# Mutating a minibinder against a Lactobacillus bacteriocin immunity protein

The target is a bacteriocin immunity protein from Lactobacillus.

Target sequence: MDLSKEDIKQIANEVYRLQVKNDSSNGSIYCDEWVKLRKEISEWILTNLNRTKYSYSSVEMQIYGAIKFVTGCKGLRDMTNEQAKGARWIFEQMKTGFEKNRS

Starting binder: SNVDKLLKEIAKEYGVSEDDIKKKYDKIEKYIEKKALELPKEYRDKKIIKYATVAAIYNRIKYGGFNDDDDIYISDYHFKEILKLVKKKLN

Here is the predicted structure of the unmutated complex.
């Protein structure tokens, strides 16, 4: 028996629901604000890939690099909810800069 | 194989290179194999592990974290839950 793409999507969505659940019993790795923000970053990248020569992976790496630089977190696993607010601010500035400089 | 077909469809749908997906696949599959050892023996089935790896890759693209190099982006708990969900769907 083989799984369909829809089966894979359902499994991945359920994992996402578990990831945003901040329950000490499940050993959550990431703060919930970062989990939400990285989804928003991915959605923005996927929407705008046709406006750049860079791959998905390259764009994500560049945004994550800026976030680590600005917040000072050593790894995304160590990011606090307060640092995630700073990460969100930087991401909003990058989106604004992208729109102003890409026409 | 159906797993290979799914990976190619995901790559095409999201504009991610097949090479990037393959590198990530190999790394995640190895980790999922290790987590399956902490569950009953039936979770070591290659089909379960392969589909769990595809689901993990889809999660990283759709919900972010494809380039989180320090970490497979989810905990041991979440990897085990992926294995359980795959097994349930294959039954």
């Amino acid at each position: 028996m083989d799984l369909s793409k829809e089966d894979i999507k359902q499994i991945a969505n359920e994992v996402y629901r578990l990831q945003v659940k901040n329950d000490s019993s499940n050993g959550s790795i990431y703060c919930d604000e970062w989990v939400k923000l990285r989804k928003e970053i991915s959605e923005w990248i996927l929407t705008n890939l046709n406006r750049t020569k860079y791959s998905y992976s390259s764009v994500e790496m560049q945004i994550y690099g800026a976030i680590k630089f600005v917040t000072g977190c050593k790894g995304l696993r160590d990011m606090t909810n307060e640092q995630a607010k700073g990460a969100r601010w930087i991401f909003e500035q990058m989106k604004t800069g992208f729109e102003k400089n890409r026409s | 194989s159906n797993v290979d077909k799914l990976l190619k469809e995901i790559a095409k749908e999201y504009g991610v290179s097949e090479d990037d997906i393959k590198k990530k696949y190999d790394k995640i599959e190895k980790y999922i194999e290790k987590k399956a050892l902490e569950l009953p023996k039936e979770y070591r089935d290659k089909k379960i592990i392969k589909y769990a790896t595809v689901a993990a890759i889809y999660n990283r693209i759709k919900y972010g974290g494809f380039n989180d190099d320090d970490d497979i982006y989810i905990s041991d708990y979440h990897f085990k839950e992926i294995l359980k969900l795959v097994k349930k769907k294959l039954n």

All structures and binding outcomes here are computed predictions, untested by experiment.

## Trial 1: D20E

The binder's D20, in helix 2, only grazes target S57. Carrying D20E, the binder is predicted to bind like the starting design, which remains the current lead. The longer glutamate brushes target S55 and S57, keeping the charge without adding a firm contact.

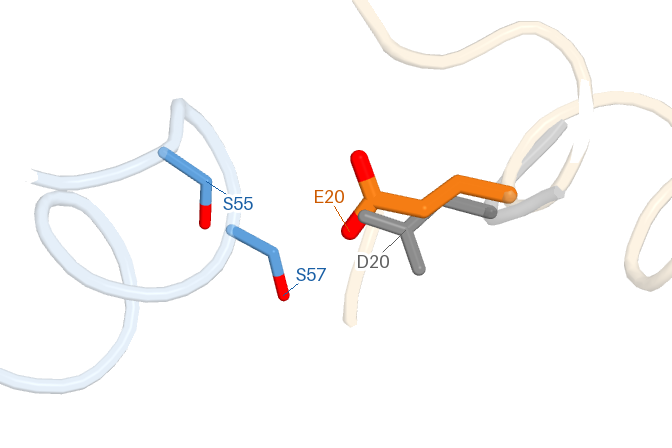
D20E beside target S55 and S57, with the old side chain gray, the new one orange and target residues blue. Dashes in these pictures mark polar contacts in a single prediction; the text counts only contacts that most of the models share.

## Trial 2: Y63F

Binder Y63, in helix 3, lies against target N13, Y16 and K39 and hydrogen-bonds to N13. By the model's reckoning, the Y63F variant is a stronger binder, and it becomes the current lead. Phenylalanine keeps the same neighbors without the hydrogen bond. The ring is probably what matters, and the hydroxyl may not repay the cost of leaving water.

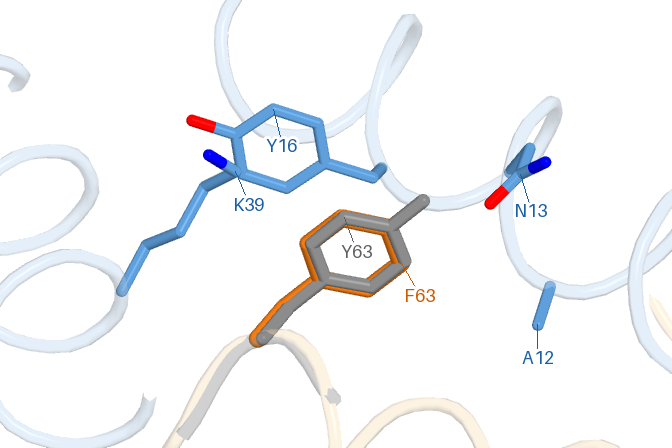
Y63F with target A12, N13, Y16 and K39.

## Trial 3: H78E

Binder H78, in helix 4, rests against target V15 and Q19. If H78E is made, the binder is expected to bind better, so this mutation joins the current lead. Glutamate touches the same residues, while binder helix 1 gains contacts with target S4, K5 and K9. The local contacts do not explain the improvement.

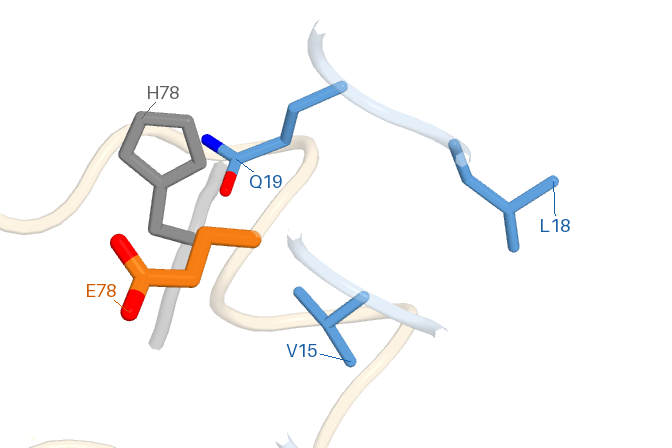
H78E with target V15, L18 and Q19.

## Trial 4: F66S

Binder F66, in the loop after helix 3, sets its ring against target Y56 and S57 and hydrogen-bonds to E60 through its backbone. F66S is predicted to be strongly unfavorable for binding. Serine loses these contacts and merely skims target R38, suggesting that the large ring holds the loop in place.

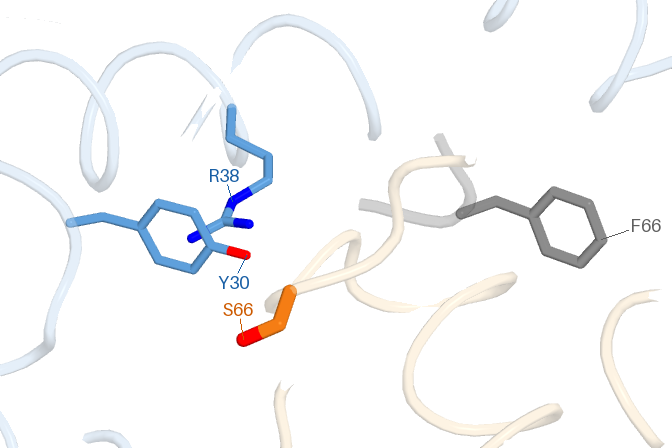
F66S with target Y30 and R38, the old binder laid onto the new pose.

## Trial 5: G15A, V86T and L90P

Binder G15, in a loop, shares a backbone hydrogen bond with target Y56. In binder helix 4, V86 touches target I11 and L90 touches target L3. Carrying G15A, V86T and L90P, the binder is predicted to bind far worse than the current lead. The backbone bond disappears, and all three new residues make only faint contact. A disturbed turn, a polar threonine or a helix-breaking proline could each contribute.

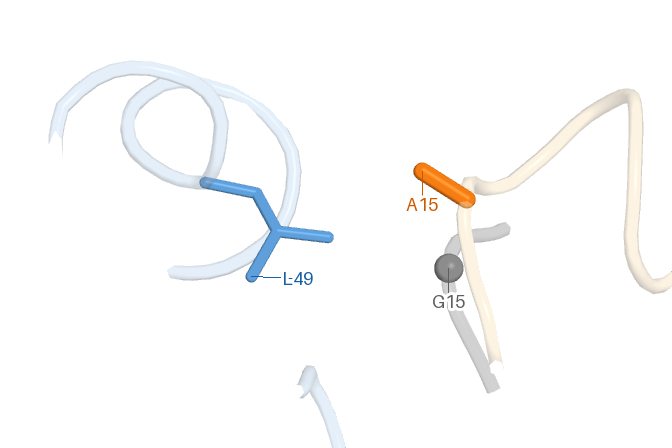
G15A near target L49.

## Trial 6: F63D

Binder F63 lies against target N13, Y16 and K39. By the model's reckoning, the F63D variant is a much weaker binder than the current lead. Aspartate still touches Y16 and forms a salt bridge with K39, but loses N13. A charge pair apparently cannot replace the broad surface of a ring here.

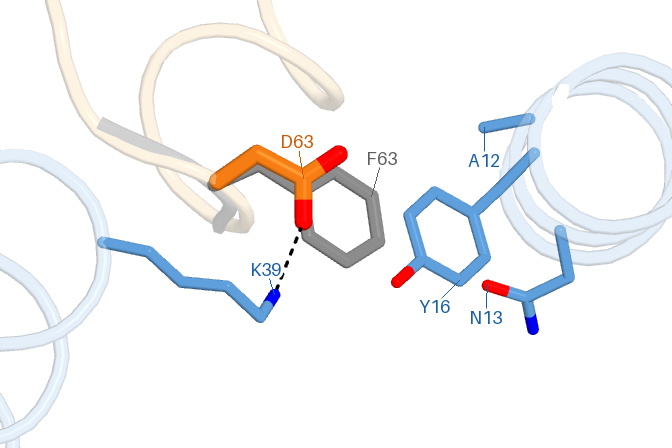
F63D with target A12, N13, Y16 and K39.

## Trial 7: N2G, F66H and D68P

Binder N2, in helix 1, touches target D2 and hydrogen-bonds to the backbone of target L3. In the binder's loop, F66 meets target Y56, S57 and E60, while D68 meets target Y30, W34 and R38, forming a salt bridge with the last. If N2G, F66H and D68P are made, the binder is expected to bind far worse. The model cannot place it reliably, so no new contacts can be read and no single mutation blamed.

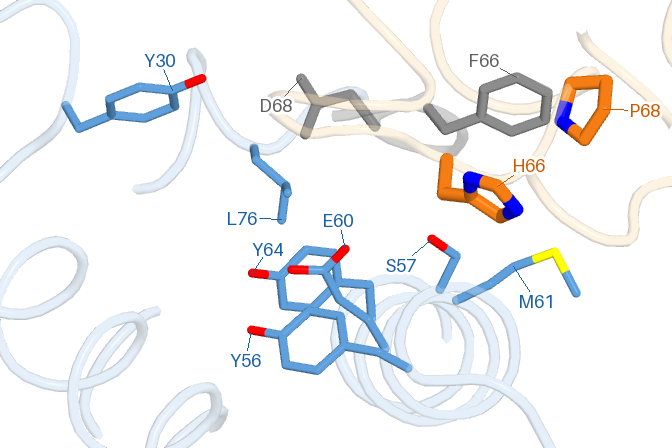
F66H and D68P with target Y30, Y56, S57, E60, M61, Y64 and L76.

## Trial 8: L6F, I61F and K89R

Binder L6, in helix 1, touches target S4 and K5. Binder I61, in helix 3, touches target Y56 and makes backbone hydrogen bonds to it and S42. Binder K89, in helix 4, meets target L3, D7, Q10 and I11. Together, L6F, I61F and K89R are predicted to be strongly unfavorable for binding. Binder F6 adds contact with target I8 and binder R89 preserves a salt bridge to D7, but binder F61 loses the bond to Y56. The extra bulk may be hard to accommodate.

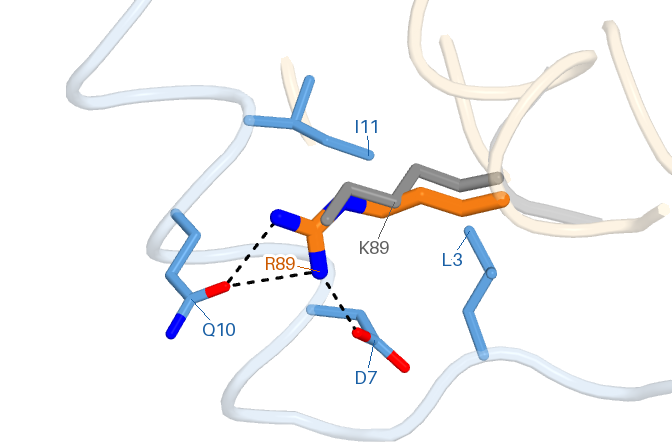
K89R with target L3, D7, Q10 and I11.

## Trial 9: E78G

Binder E78 rests against target V15 and Q19. Carrying E78G, the binder is predicted to bind worse than the current lead. Glycine hardly reaches either residue. It also tends to destabilize helices, so both coverage and helix 4 itself may suffer.

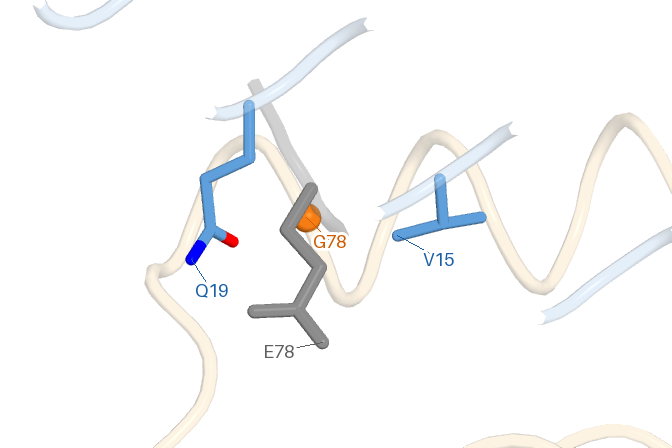
E78G with target V15 and Q19.

## Trial 10: L6P, I61L and K62Q

Binder L6 touches target S4 and K5, binder I61 engages target S42 and Y56, and the adjacent K62 brushes target N13 and S42. By the model's reckoning, the variant with L6P, I61L and K62Q is a much weaker binder. Binder L61 keeps its predecessor's contacts, Q62 gains a backbone bond to target S42, and P6 shifts to target K5 and I8. Proline within helix 1 is a plausible cause, though it is not tested alone.

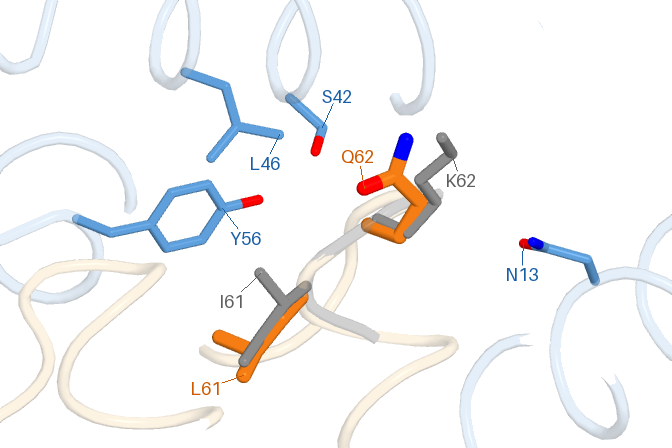
I61L and K62Q with target N13, S42, L46 and Y56.

## Trial 11: L85W

Binder L85, in helix 4, sits against target I11 and E14. If L85W is made, the binder is expected to bind far worse than the current lead. Tryptophan touches the same residues, so its contacts offer no clear explanation. Its size may disturb how the helices meet.

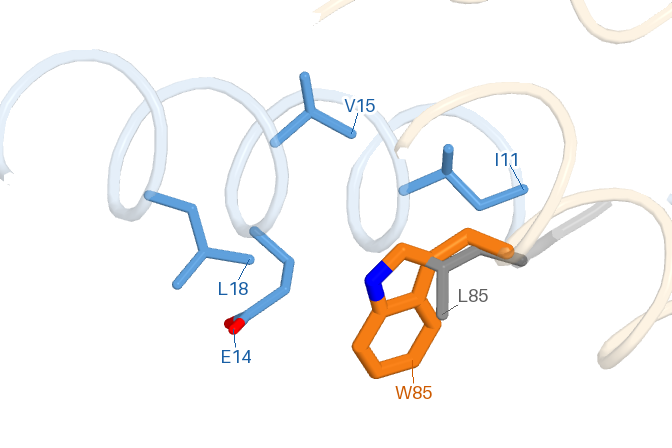
L85W with target I11, E14, V15 and L18.

## Trial 12: Y14M, G15Q and D68L

Binder Y14, ending helix 1, touches target L46 and hydrogen-bonds to target K9. Binder G15 bonds to the backbone of target Y56, and binder D68 engages target Y30, W34 and R38. Combining Y14M, G15Q and D68L is predicted to be strongly unfavorable for binding. Methionine keeps only L46, glutamine moves to target L49, and leucine turns to target Y64 and L76. Each site loses polar interactions, and their effects cannot be separated.

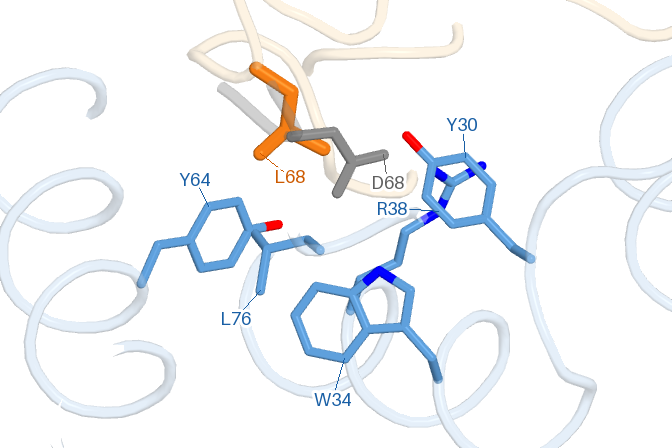
D68L with target Y30, W34, R38, Y64 and L76.

## Trial 13: F66H

Binder F66 lies against target Y56 and S57, with its backbone bonded to E60. Carrying F66H alone, the binder is predicted to bind far worse than the current lead. Histidine leaves that patch and hydrogen-bonds to target R38. Serine also moves toward R38, which suggests that the site needs a large nonpolar side chain and that a polar ring falls short.

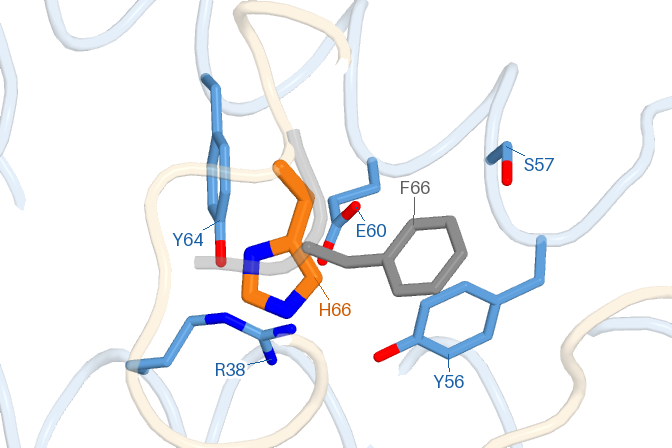
F66H with target R38, Y56, S57, E60 and Y64.

## Trial 14: Y73Q

Binder Y73, in the loop before helix 4, touches target I29 and hydrogen-bonds to the backbone of target G27. By the model's reckoning, the Y73Q variant is a weaker binder than the current lead. Glutamine loses both and only grazes target R77, probably because it lacks tyrosine's reach and flat surface.

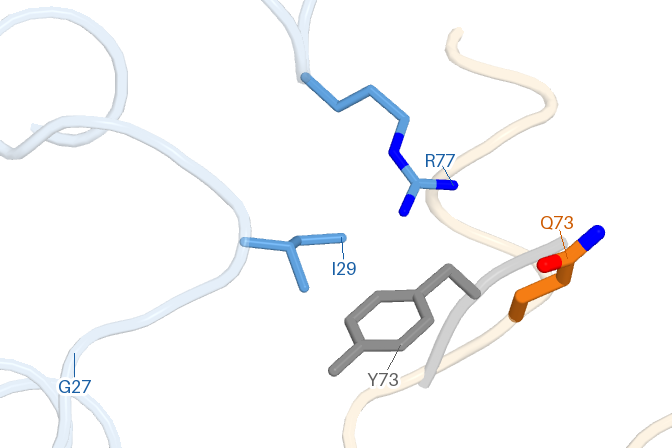
Y73Q with target G27, I29 and R77.

## Trial 15: I10Y

Binder I10, in helix 1, touches target K5. If I10Y is made, the binder is expected to bind far worse than the current lead. Tyrosine meets target I8 instead, and binder E13 and Y14 lose their bonds to target K9. The larger ring may push helix 1 out of position.

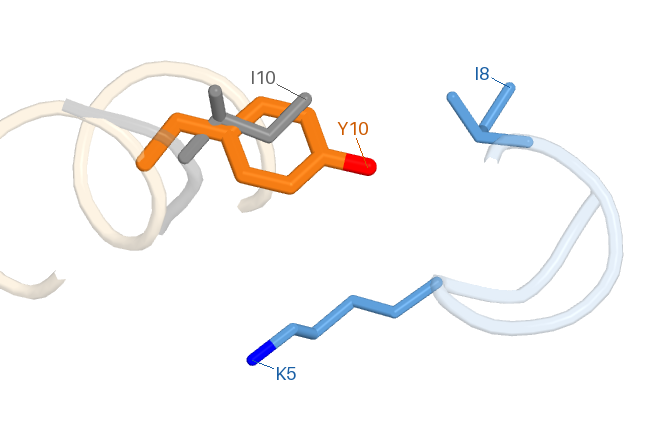
I10Y with target K5 and I8.

## Trial 16: N2K

Binder N2 touches target D2 and hydrogen-bonds to the backbone of target L3. N2K is predicted to be about neutral for binding, and the current lead keeps its asparagine. Lysine trades the hydrogen bond for a salt bridge with D2, apparently an even exchange.

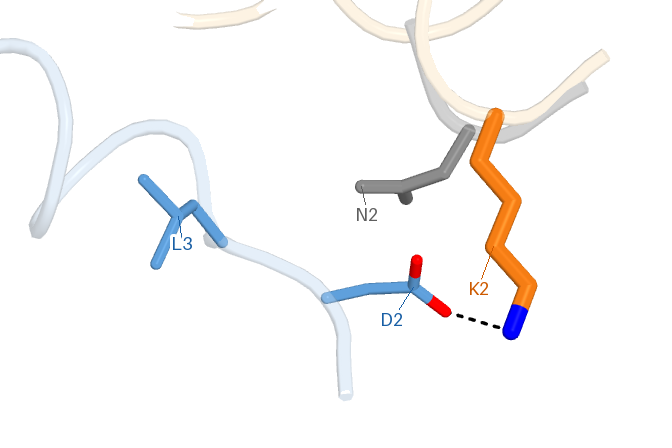
N2K with target D2 and L3.

## Trial 17: D20L

In the current lead, binder D20 rests against target S57. Carrying D20L, the binder is predicted to bind far worse. Leucine finds no lasting contact, and binder G15 loses its bond to target Y56. Since glutamate is tolerated, this position seems to favor an acidic, or at least polar, side chain.

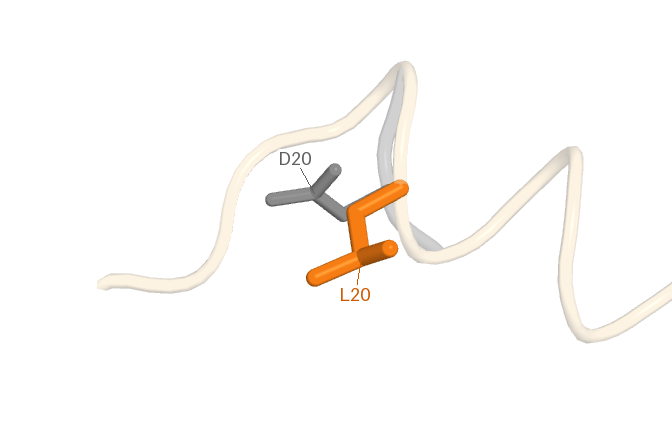
D20L, with the old binder laid onto the new pose and no target residue close enough to draw.

## Trial 18: N59Q, Y77F and E81M

Binder N59, in helix 3, touches target A12. In binder helix 4, Y77 lies against target L18, Q19 and N22, hydrogen-bonding to N22, and E81 touches target V15. By the model's reckoning, the variant with N59Q, Y77F and E81M is a stronger binder, and it becomes the current lead.

Glutamine makes only light contacts, phenylalanine keeps its neighbors without the hydrogen bond, and methionine covers both V15 and L18. A more hydrophobic helix face plausibly suits this patch, though no mutation can take the credit alone. Binder D68 also switches its salt bridge from target R38 to R77.

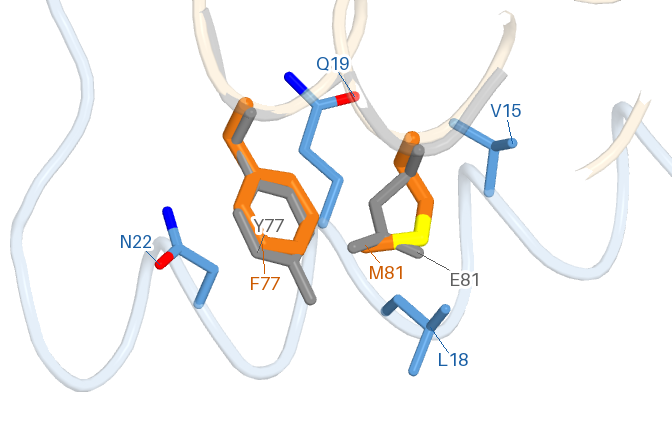
Y77F and E81M with target V15, L18, Q19 and N22.

## Trial 19: D68Q

Binder D68 now hydrogen-bonds to target Y30 and forms a salt bridge with target R77. If D68Q is made, the binder is expected to bind worse than the current lead. Glutamine still touches Y30 and hydrogen-bonds to target W34 and R38, but the salt bridge is gone. Negative charge probably matters near these arginines.

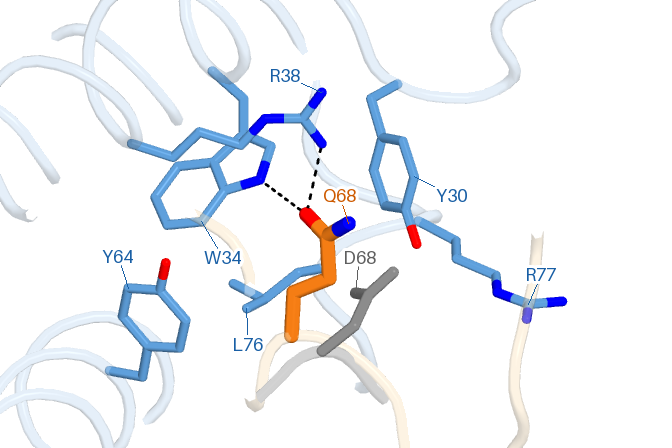
D68Q with target Y30, W34, R38, Y64, L76 and R77.

## The final design

The best design comes from trial 18 and carries N59Q, Y63F, Y77F, H78E and E81M. It is predicted to bind far better than the start, with a confidently modelled interface.

Final binder: SNVDKLLKEIAKEYGVSEDDIKKKYDKIEKYIEKKALELPKEYRDKKIIKYATVAAIYQRIKFGGFNDDDDIYISDFEFKMILKLVKKKLN

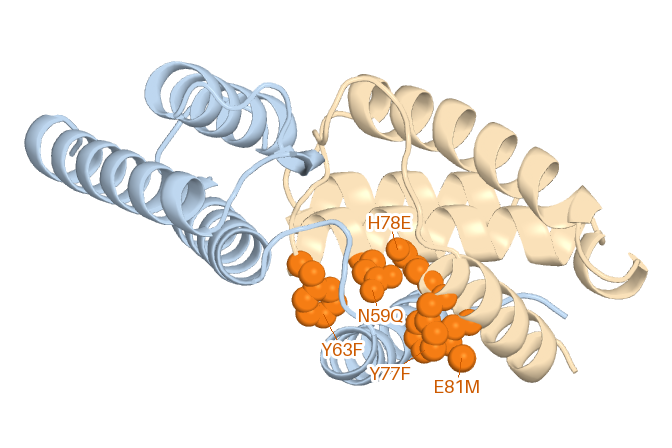
The whole final complex, with the target pale blue, the binder pale orange and side chains that differ from the start as orange spheres.

## What this target wants from a binder

The predictions favor phenylalanine at binder position 63, against target N13, Y16 and K39, and at 66, against target Y56 and S57. They also favor tyrosine at binder position 73, near target I29. Along target I11, V15 and L18, they favor a hydrophobic helix face that includes binder L85, with F77 and M81 supported only as part of a combined change.

Acidic side chains are favored at binder positions 20, 68 and 78, while position 2 accepts asparagine or lysine. Binder G15 and I61 make backbone bonds to target Y56 and seem worth keeping, although neither is mutated alone.

The predictions argue against replacing the interface rings with smaller polar residues, putting bulky rings at binder positions 10 or 85, placing leucine at 20, and stripping the side chain from 78. A new hydrogen bond or salt bridge does not make up for a lost ring at 63 or 66.